The target was a YdhG-like domain-containing protein from Listeriaceae: MTKIPDVTTYILNADEEAQPVMEVLRQIILETIPGLEEKISYNVPFYHYHGQFVGFSAHKQHISFGFGSDVVTAEMRSELEAKGYKLGKGTLQIKFNQAVPVAEIKTILKAKAVLNSEIERTKNNK

The starting binder was a nanobody: QVQLQESGGGLVQAGDSLRLSCAASGRGFSRYTMGWFRQAPGKEREFVAASRKETLYADSVKGRFTISRNNAKNTVYLQMNSLKPEDTAVYYCVASLITPEDLARGLTGYAYWGQGTQVTVSS

Predicted structure:
């Protein structure tokens, strides 16, 4: 297996049905939080913003969007699940036949960015 | 990549009906939210209608306009009834992987756009 050098190559190597979902997700991530570092980590697209931030990966029938922390309110979880999205503790699955939930993803990104900034500030005060 | 081509615009009188069509190219048409925006001269583009599994209309066109689609023909339609002079605009077809609600909120940076077709409604 050759190492994948960047996010563009990761997306191009994915199945055709996954590519456009990942392109929208990548655009949302880069537009919502300025100053992100984009790279491949853990063999998937991964982003840094005051530490480990978010990432995504292609699977057979969905994209997994990972934010690693439970920054989703109970209300947003209920709304997303009612629309048919699967959520874990720090993940959101987007099936290839589902719409990309842009507003909710932006809210998650902003909440994670606040959390990362608070954790970094707390560490620096010690 | 999606390419969109509108047709069916023209000059009509108030009270008339008109049907717009938009042919889409590219794969996966059934996965896309299809929609219509319009722009009158000197005004901002405004949302008209969008359809995926759910359908959403701007308040100004509810009950008069109907969006529909034929996935086998990769085509979306806008049936416009009871046309008014204020409906005069260039009508744009859009395609996006986002929801109709997000499209209506103006999150149009995630959409492909057609070239537009002119609709003119005279009194």
């Amino acid at each position: 297996m050759t190492k994948i050098p960047d996010v563009t190559t990761y997306i191009l190597n994915a199945d055709e049905e996954a590519q456009p979902v990942m392109e929208v997700l990548r655009q949302i991530i880069l537009e919502t939080i300025p100053g992100l570092e984009e790279k491949i980590s853990y063999n998937v697209p991964f982003y840094h913003y005051h530490g480990q931030f978010v990432g995504f990966s292609a699977h057979k029938q969905h994209i997994s969007f990972g934010f690693g922390s439970d920054v989703v309110t109970a209300e947003m979880r209920s709304e997303l699940e009612a629309k048919g999205y699967k959520l874990g503790k720090g993940t959101l699955q987007i099936k290839f036949n589902q719409a990309v939930p842009v507003a909710e993803i932006k809210t998650i990104l902003k909440a994670k960015a606040v959390l990362n900034s608070e954790i970094e500030r707390t560490k620096n005060n010690k | 990549q999606v390419q969109l081509q509108e047709s069916g615009g023209g000059l009509v009188q108030a009270g008339d009906s008109l049907r717009l069509s938009c042919a889409a190219s590219g794969r996966g048409f059934s996965r896309y939210t299809m929609g219509w925006f319009r722009q009158a001269p000197g005004k901002e583009r405004e949302f008209v209608a969008a359809s995926r599994k759910e359908t959403l209309y701007a308040d100004s066109v509810k009950g008069r306009f109907t969006i529909s689609r034929n996935n086998a023909k990769n085509t979306v339609y806008l049936q416009m009834n009871s046309l008014k002079p204020e409906d005069t605009a260039v009508y744009y077809c859009v395609a996006s992987l986002i929801t109709p609600e997000d499209l209506a909120r103006g999150l149009t940076g995630y959409a492909y756009w057609g070239q537009g077709t002119q609709v003119t409604v005279s009194s």

The site combined a helical face, including target P20, V24, Q27 and E31, with a loop at target F96–P101 and the following helix, which began at target V102. All structures and binding outcomes here were computed, with no experimental measurements behind them. Numbering is sequential along each chain, without an antibody scheme, and residues belong to the binder unless assigned to the target. The starting nanobody served as the first lead.

The first variant was R31L/R52Q/L97F. R31 in CDR1 had hydrogen-bonded to the backbone of target E17 and F96, and R52 in CDR2 to that of target N97, while L97 in CDR3 lay against target P20, V21 and V24. With these replacements, predicted association deteriorated sharply. No reliable pose emerged, so the loss of the arginine hydrogen bonds was only a possible cause.

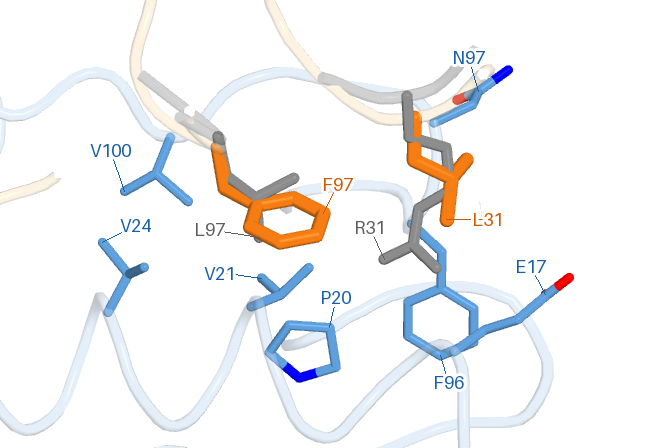
L97F and R31L are shown near target E17, P20, V24 and F96, with old side chains gray, new ones orange and target residues blue. Here and below, any dashes link polar atoms that lie close in one sampled model; the text follows the consensus of the predictions, so the two can differ.

R31Y/D102S altered R31 again, along with CDR3 residue D102, which had hydrogen-bonded to the backbone of target V102. Computed affinity fell far below that of the current lead. Y31 rested against target F96 and N97, but S102 made no lasting contact. Either set of lost backbone bonds could have been responsible.

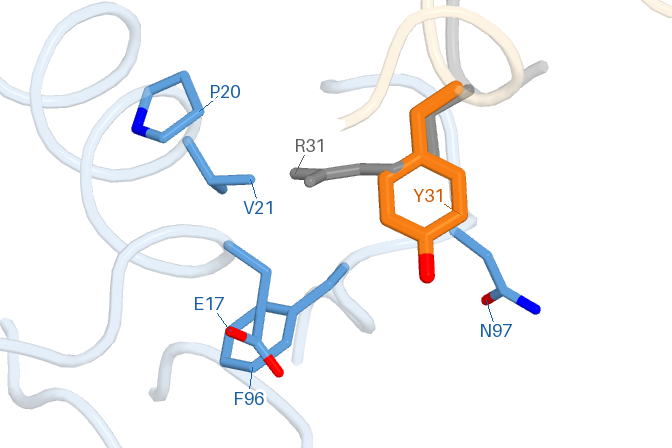
R31Y is shown with target E17, F96 and N97.

L56I/L97R/L107F changed three leucines: L56 had no steady contact, L97 lay on the target helix, and L107 touched target V102. This variant was expected to surpass the current lead in binding, and took its place. R97 kept the main-chain bond to target V100 and added hydrogen bonds to the backbone of target F96 and Q98. F107 spread across target V102, A103 and K106, I56 remained unengaged, and R31 traded its backbone bonds for a salt bridge with target E17. Arginine donates hydrogen bonds well to backbone carbonyls, and phenylalanine offers a broad packing face, so either or both may have helped.

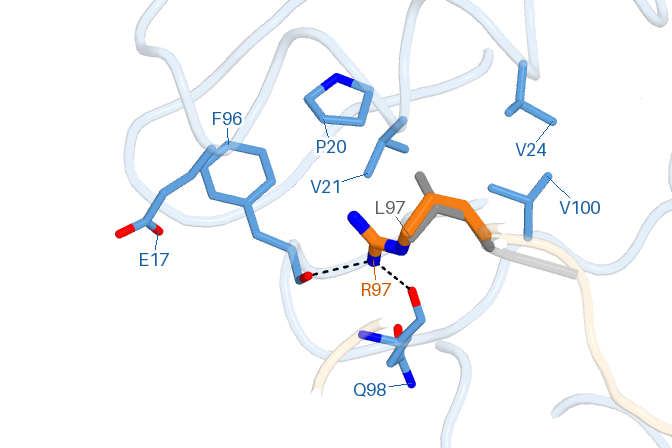
L97R is shown with target P20, F96, Q98 and V100.

F107V/Y110A/Y112F altered the aromatic residues of CDR3. F107 had covered target V102, A103 and K106, and Y112 had grazed target E23. Y110 had nestled among target V24, Q27, I28 and V102, hydrogen-bonding to target E31 and K106. The predicted verdict was a severely impaired binder. The complex could not be placed with confidence, plausibly because valine and alanine removed too much packing surface.

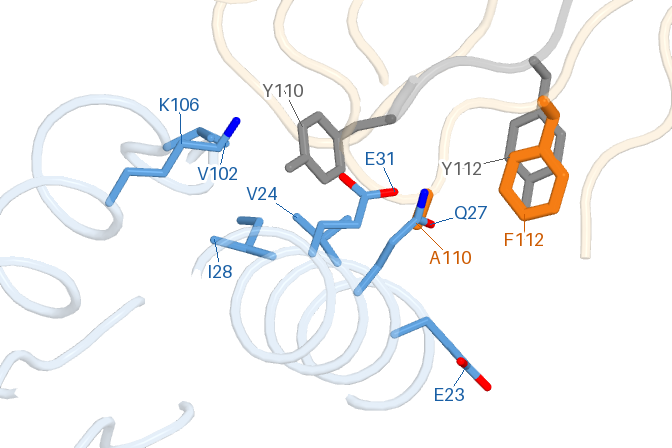
Y110A and Y112F are shown with target E23, Q27, I28 and E31.

In S30K/R52Q/E54N, only R52 had made steady contacts, bonding to the backbone of target N97 and touching target A99. Modelled association improved, and the variant became the current lead. K30 and N54 had no steady partners, and Q52 only brushed target N97. Elsewhere, T99 gained a main-chain bond to target V100, and R27 leaned on target E16. The loops may have settled more favorably, but contacts at the replaced positions did not explain the gain.

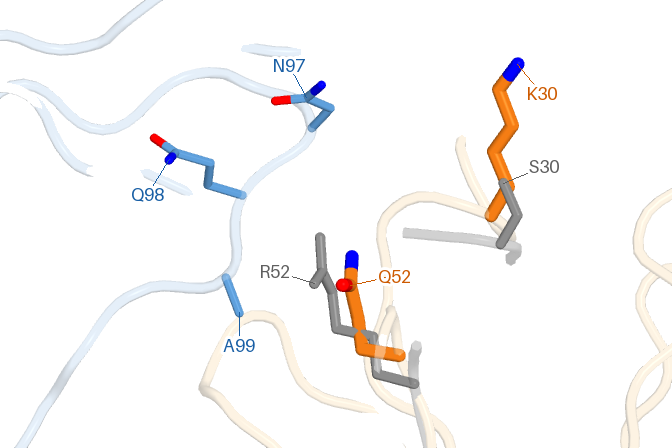
R52Q and S30K are shown with target N97, Q98 and A99.

R97W/D102W/Y110K replaced hydrogen-bonding side chains: R97 had engaged the backbone of target F96 and Q98, D102 that of target V102, and Y110 had reached target E31 and K106. Predicted affinity dropped steeply relative to the current lead. No dependable pose remained to separate the effects of added bulk, lost hydrogen bonds and the missing tyrosine ring.

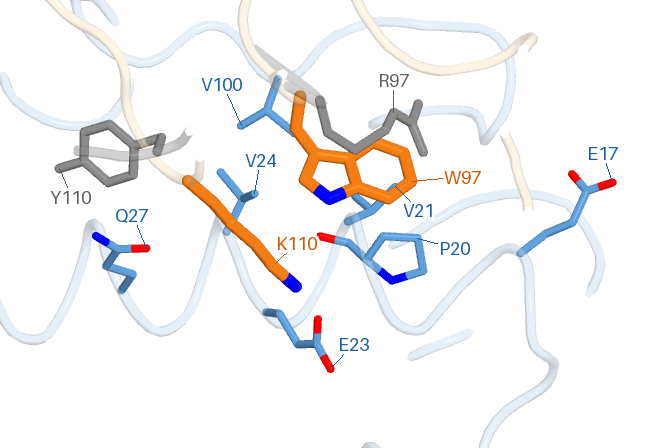
R97W and Y110K are laid onto the earlier lead's pose, beside target P20, V24, Q27 and V100.

In F107R/G109H/Y110K, both original rings had touched target V102 and K106, and the G109 backbone had bonded to target Q27. The variant was expected to fall far short of the current lead in binding. Its placement was uncertain. Flexible, charged side chains were probably poor substitutes for rings on this largely nonpolar patch, although histidine may also have interfered.

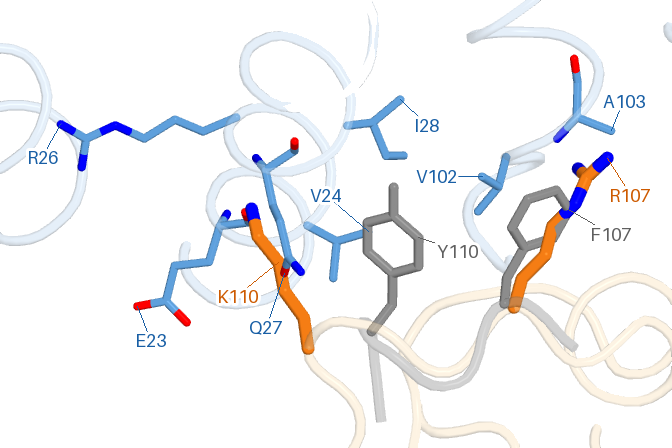
Y110K and F107R are superimposed on the earlier lead's pose, near target Q27, I28, V102 and A103.

R31Q/T99P/G109W changed R31, the salt-bridge partner of target E17, together with T99 and G109, whose backbones had bonded to target V100 and Q27 respectively. The computed verdict was a much weaker binder. No trustworthy pose resulted. Proline lacks an amide hydrogen and tryptophan needs far more room than glycine, so either could have disturbed the CDR3 backbone.

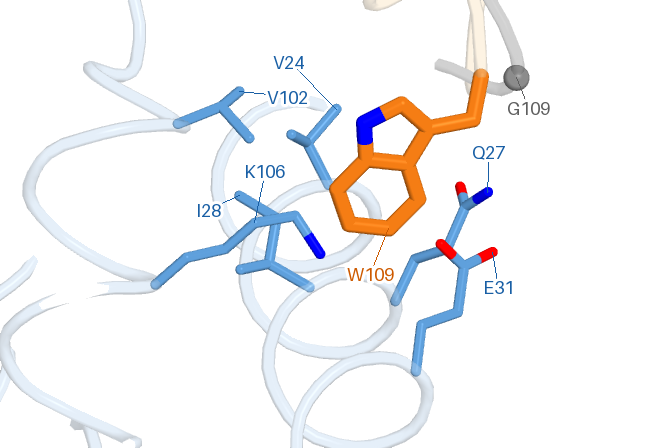
G109W is laid onto the earlier lead's pose, beside target Q27, I28 and E31.

In Y32N/R97W/I98V, Y32 had grazed target P20, R97 had bonded to the target loop, and I98 had rested on target V102. Predicted association deteriorated greatly against the current lead. Again a variant containing W97 had no clear pose, which suggested a poor fit for the bulky ring without isolating it as the cause.

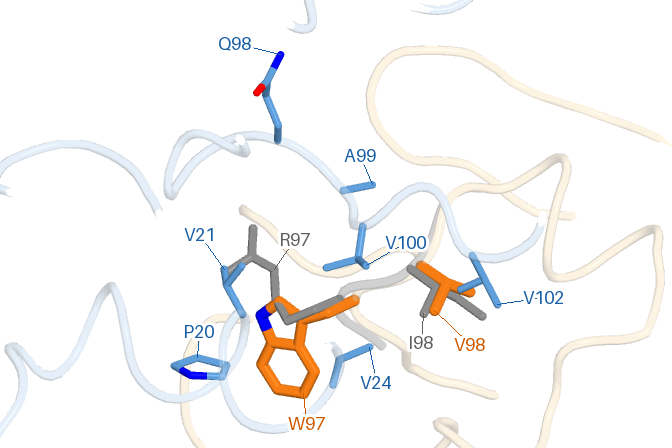
R97W and I98V are shown with target P20, Q98, V100 and V102.

G28V/R31F replaced a glycine with no steady contact and the arginine that had paired with target E17 while lying against target F96 and N97. Computed affinity rose, and both replacements were carried into the current lead. F31 kept the packing without the salt bridge, and V28 made no lasting contact. Q52 now bonded to the backbone of target N97, and K53 settled against the same residue. A ring may have suited this surface, though V28 could also have reshaped CDR1. Y31 had packed similarly, so that earlier loss may have reflected its hydroxyl, the accompanying D102S or the different background.

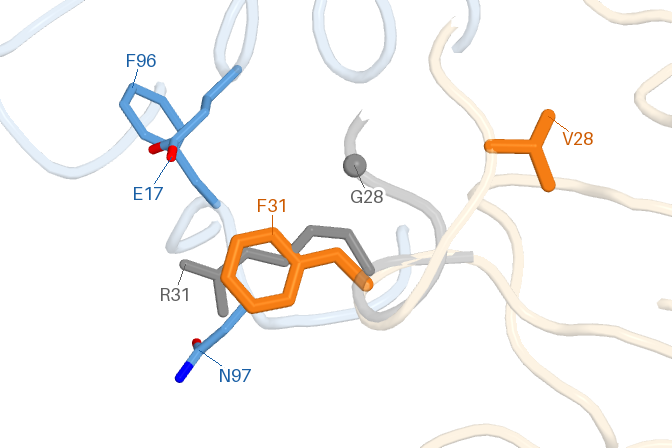
R31F and G28V are shown with target E17, F96 and N97.

In K53T/R97I/T99K, all the original residues had engaged the target loop: K53 at target N97, R97 along its backbone, and T99 at target A99 and V100. The variant was expected to bind far less well than the current lead. I97 packed against the helix and K99 formed a salt bridge with target E104, but K99 also approached target K83 and T53 lost contact. The new interactions apparently could not offset the missing arginine hydrogen bonds, the like-charge approach and the loosening of CDR2.

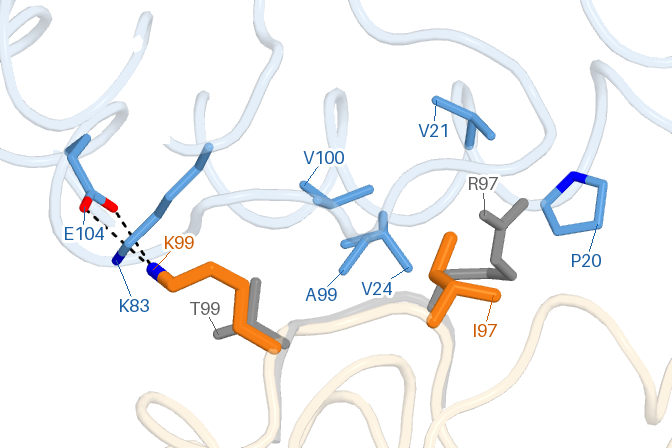
R97I and T99K are shown with target P20, K83, V100 and E104.

Y32R/I98L/G109D changed residues that had contacted target P20, V102 and Q27, respectively. The predicted verdict was a greatly impaired binder. Without a credible pose the cause remained open, although aspartate might have strained the loop or been repelled by target E31.

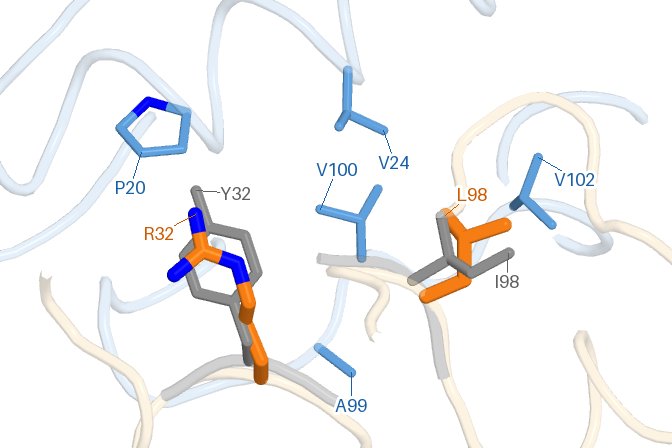
I98L and Y32R are shown with target P20, V24 and V102.

In Q52N/R97I/Y110F, Q52 and R97 had hydrogen-bonded to the target loop's backbone, and Y110 to target E31 and K106. Modelled association weakened markedly. N52 merely skimmed target A99, while I97 and F110 found nonpolar contacts but could form no side-chain hydrogen bonds. Packing alone seemed insufficient, as in the other variant containing I97.

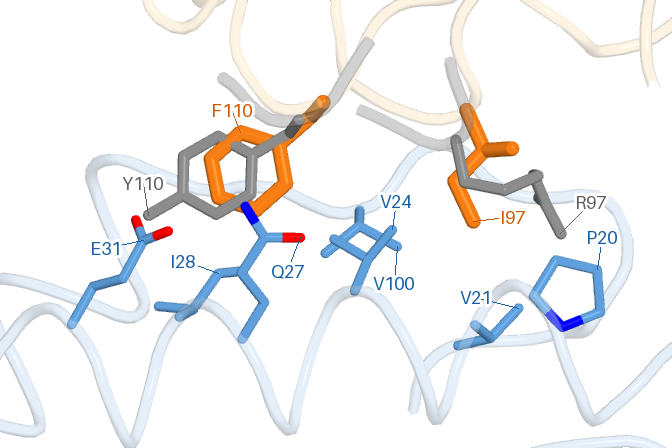
R97I and Y110F are shown with target P20, V24, Q27 and E31.

In Y32Q/K53E/D102A, Y32 had lain against target P20, K53 against target N97, and D102 had bonded to the backbone of target V102. Predicted affinity fell far below that of the current lead. Q32 and E53 disengaged, A102 scarcely reached target V102, and F31 lost contact with target F96. As with D102S, the result was consistent with the aspartate's hydrogen bond being worth its closeness to the negative charge of target E104.

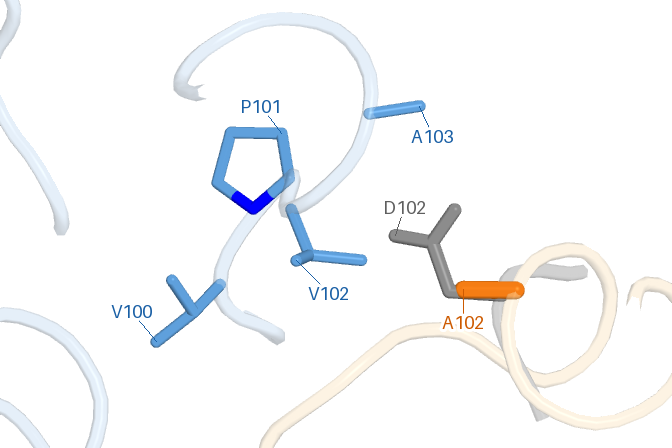
D102A is shown with target V100, P101, V102 and A103.

F31I/I98M exchanged nonpolar residues that had touched target F96 and N97 (F31) and target V102 (I98). The variant was expected to fall well short of the current lead in binding. I31 reached only target N97, and M98 still met target V102. Q52 and K53 lost their contacts with target N97, and T99 its main-chain bond, suggesting that side-chain shape helped to position neighboring residues.

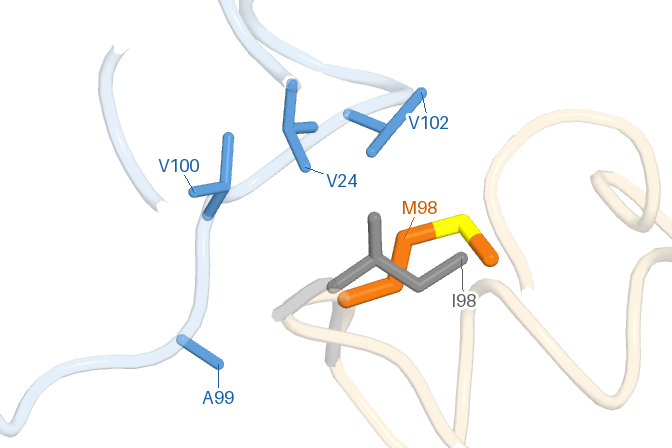
I98M is shown with target V24, A99, V100 and V102.

In F107L/G109S/Y110W, F107 had spanned target V102, A103 and K106, G109 had bonded to target Q27, and Y110 had bridged target E31 and K106. The computed verdict was a far poorer binder. L107 touched only target V102, S109 lost the backbone bond, and W110 packed without the tyrosine's hydrogen bonds. Reduced coverage and lost polar contacts probably both contributed.

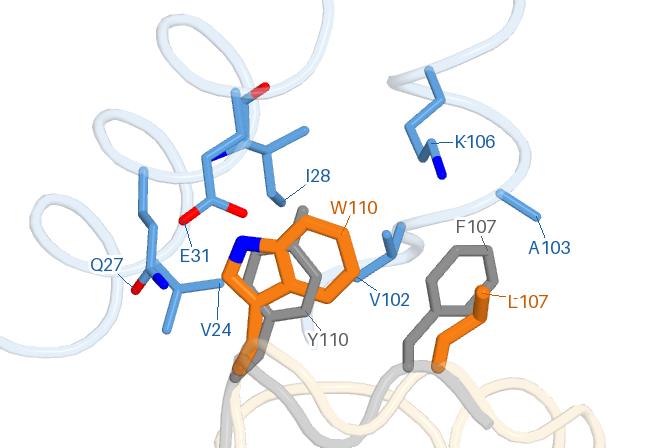
Y110W and F107L are shown with target Q27, E31, V102 and K106.

The best design overall carried G28V/S30K/R31F/R52Q/E54N/L56I/L97R/L107F. It had a confidently modelled interface and was predicted to bind far better than the starting nanobody.

Its sequence was: QVQLQESGGGLVQAGDSLRLSCAASGRVFKFYTMGWFRQAPGKEREFVAASQKNTIYADSVKGRFTISRNNAKNTVYLQMNSLKPEDTAVYYCVASRITPEDLARGFTGYAYWGQGTQVTVSS

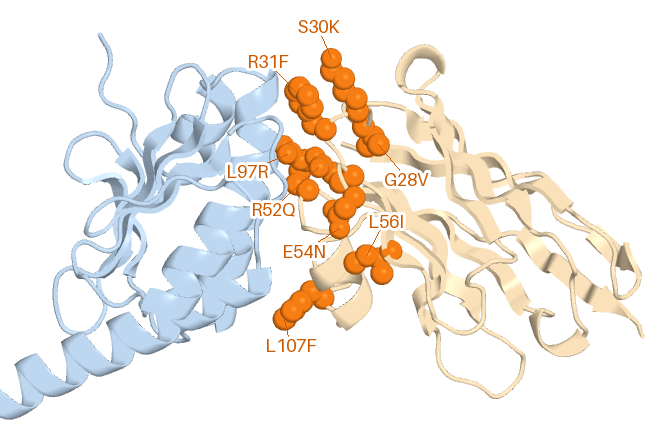
The final complex is shown with the target pale blue, the binder pale orange and side chains that differ from the start as orange spheres.

The predictions favored a binder whose CDR3 hydrogen-bonded to the target backbone from F96 to V102, using arginine at binder position 97, aspartate at 102 and the main chain at 97 and 99. Around target V102 they favored isoleucine at 98, phenylalanine at 107 and tyrosine at 110, which combined ring packing with hydrogen bonds to target E31 and K106. Glycine at 109 supplied a backbone bond to target Q27. At the other end of the site, the preferred arrangement placed F31 on target F96 and N97, supported by Q52 and K53, with Y32 on target P20.

The predictions disfavored variants with nonpolar residues at 97, smaller or charged residues at 107, any tested side chain at 109, or any tested replacement of Y32, I98, D102 or Y110, even a conservative one. Because every variant combined replacements, these preferences remained inferences about the individual positions.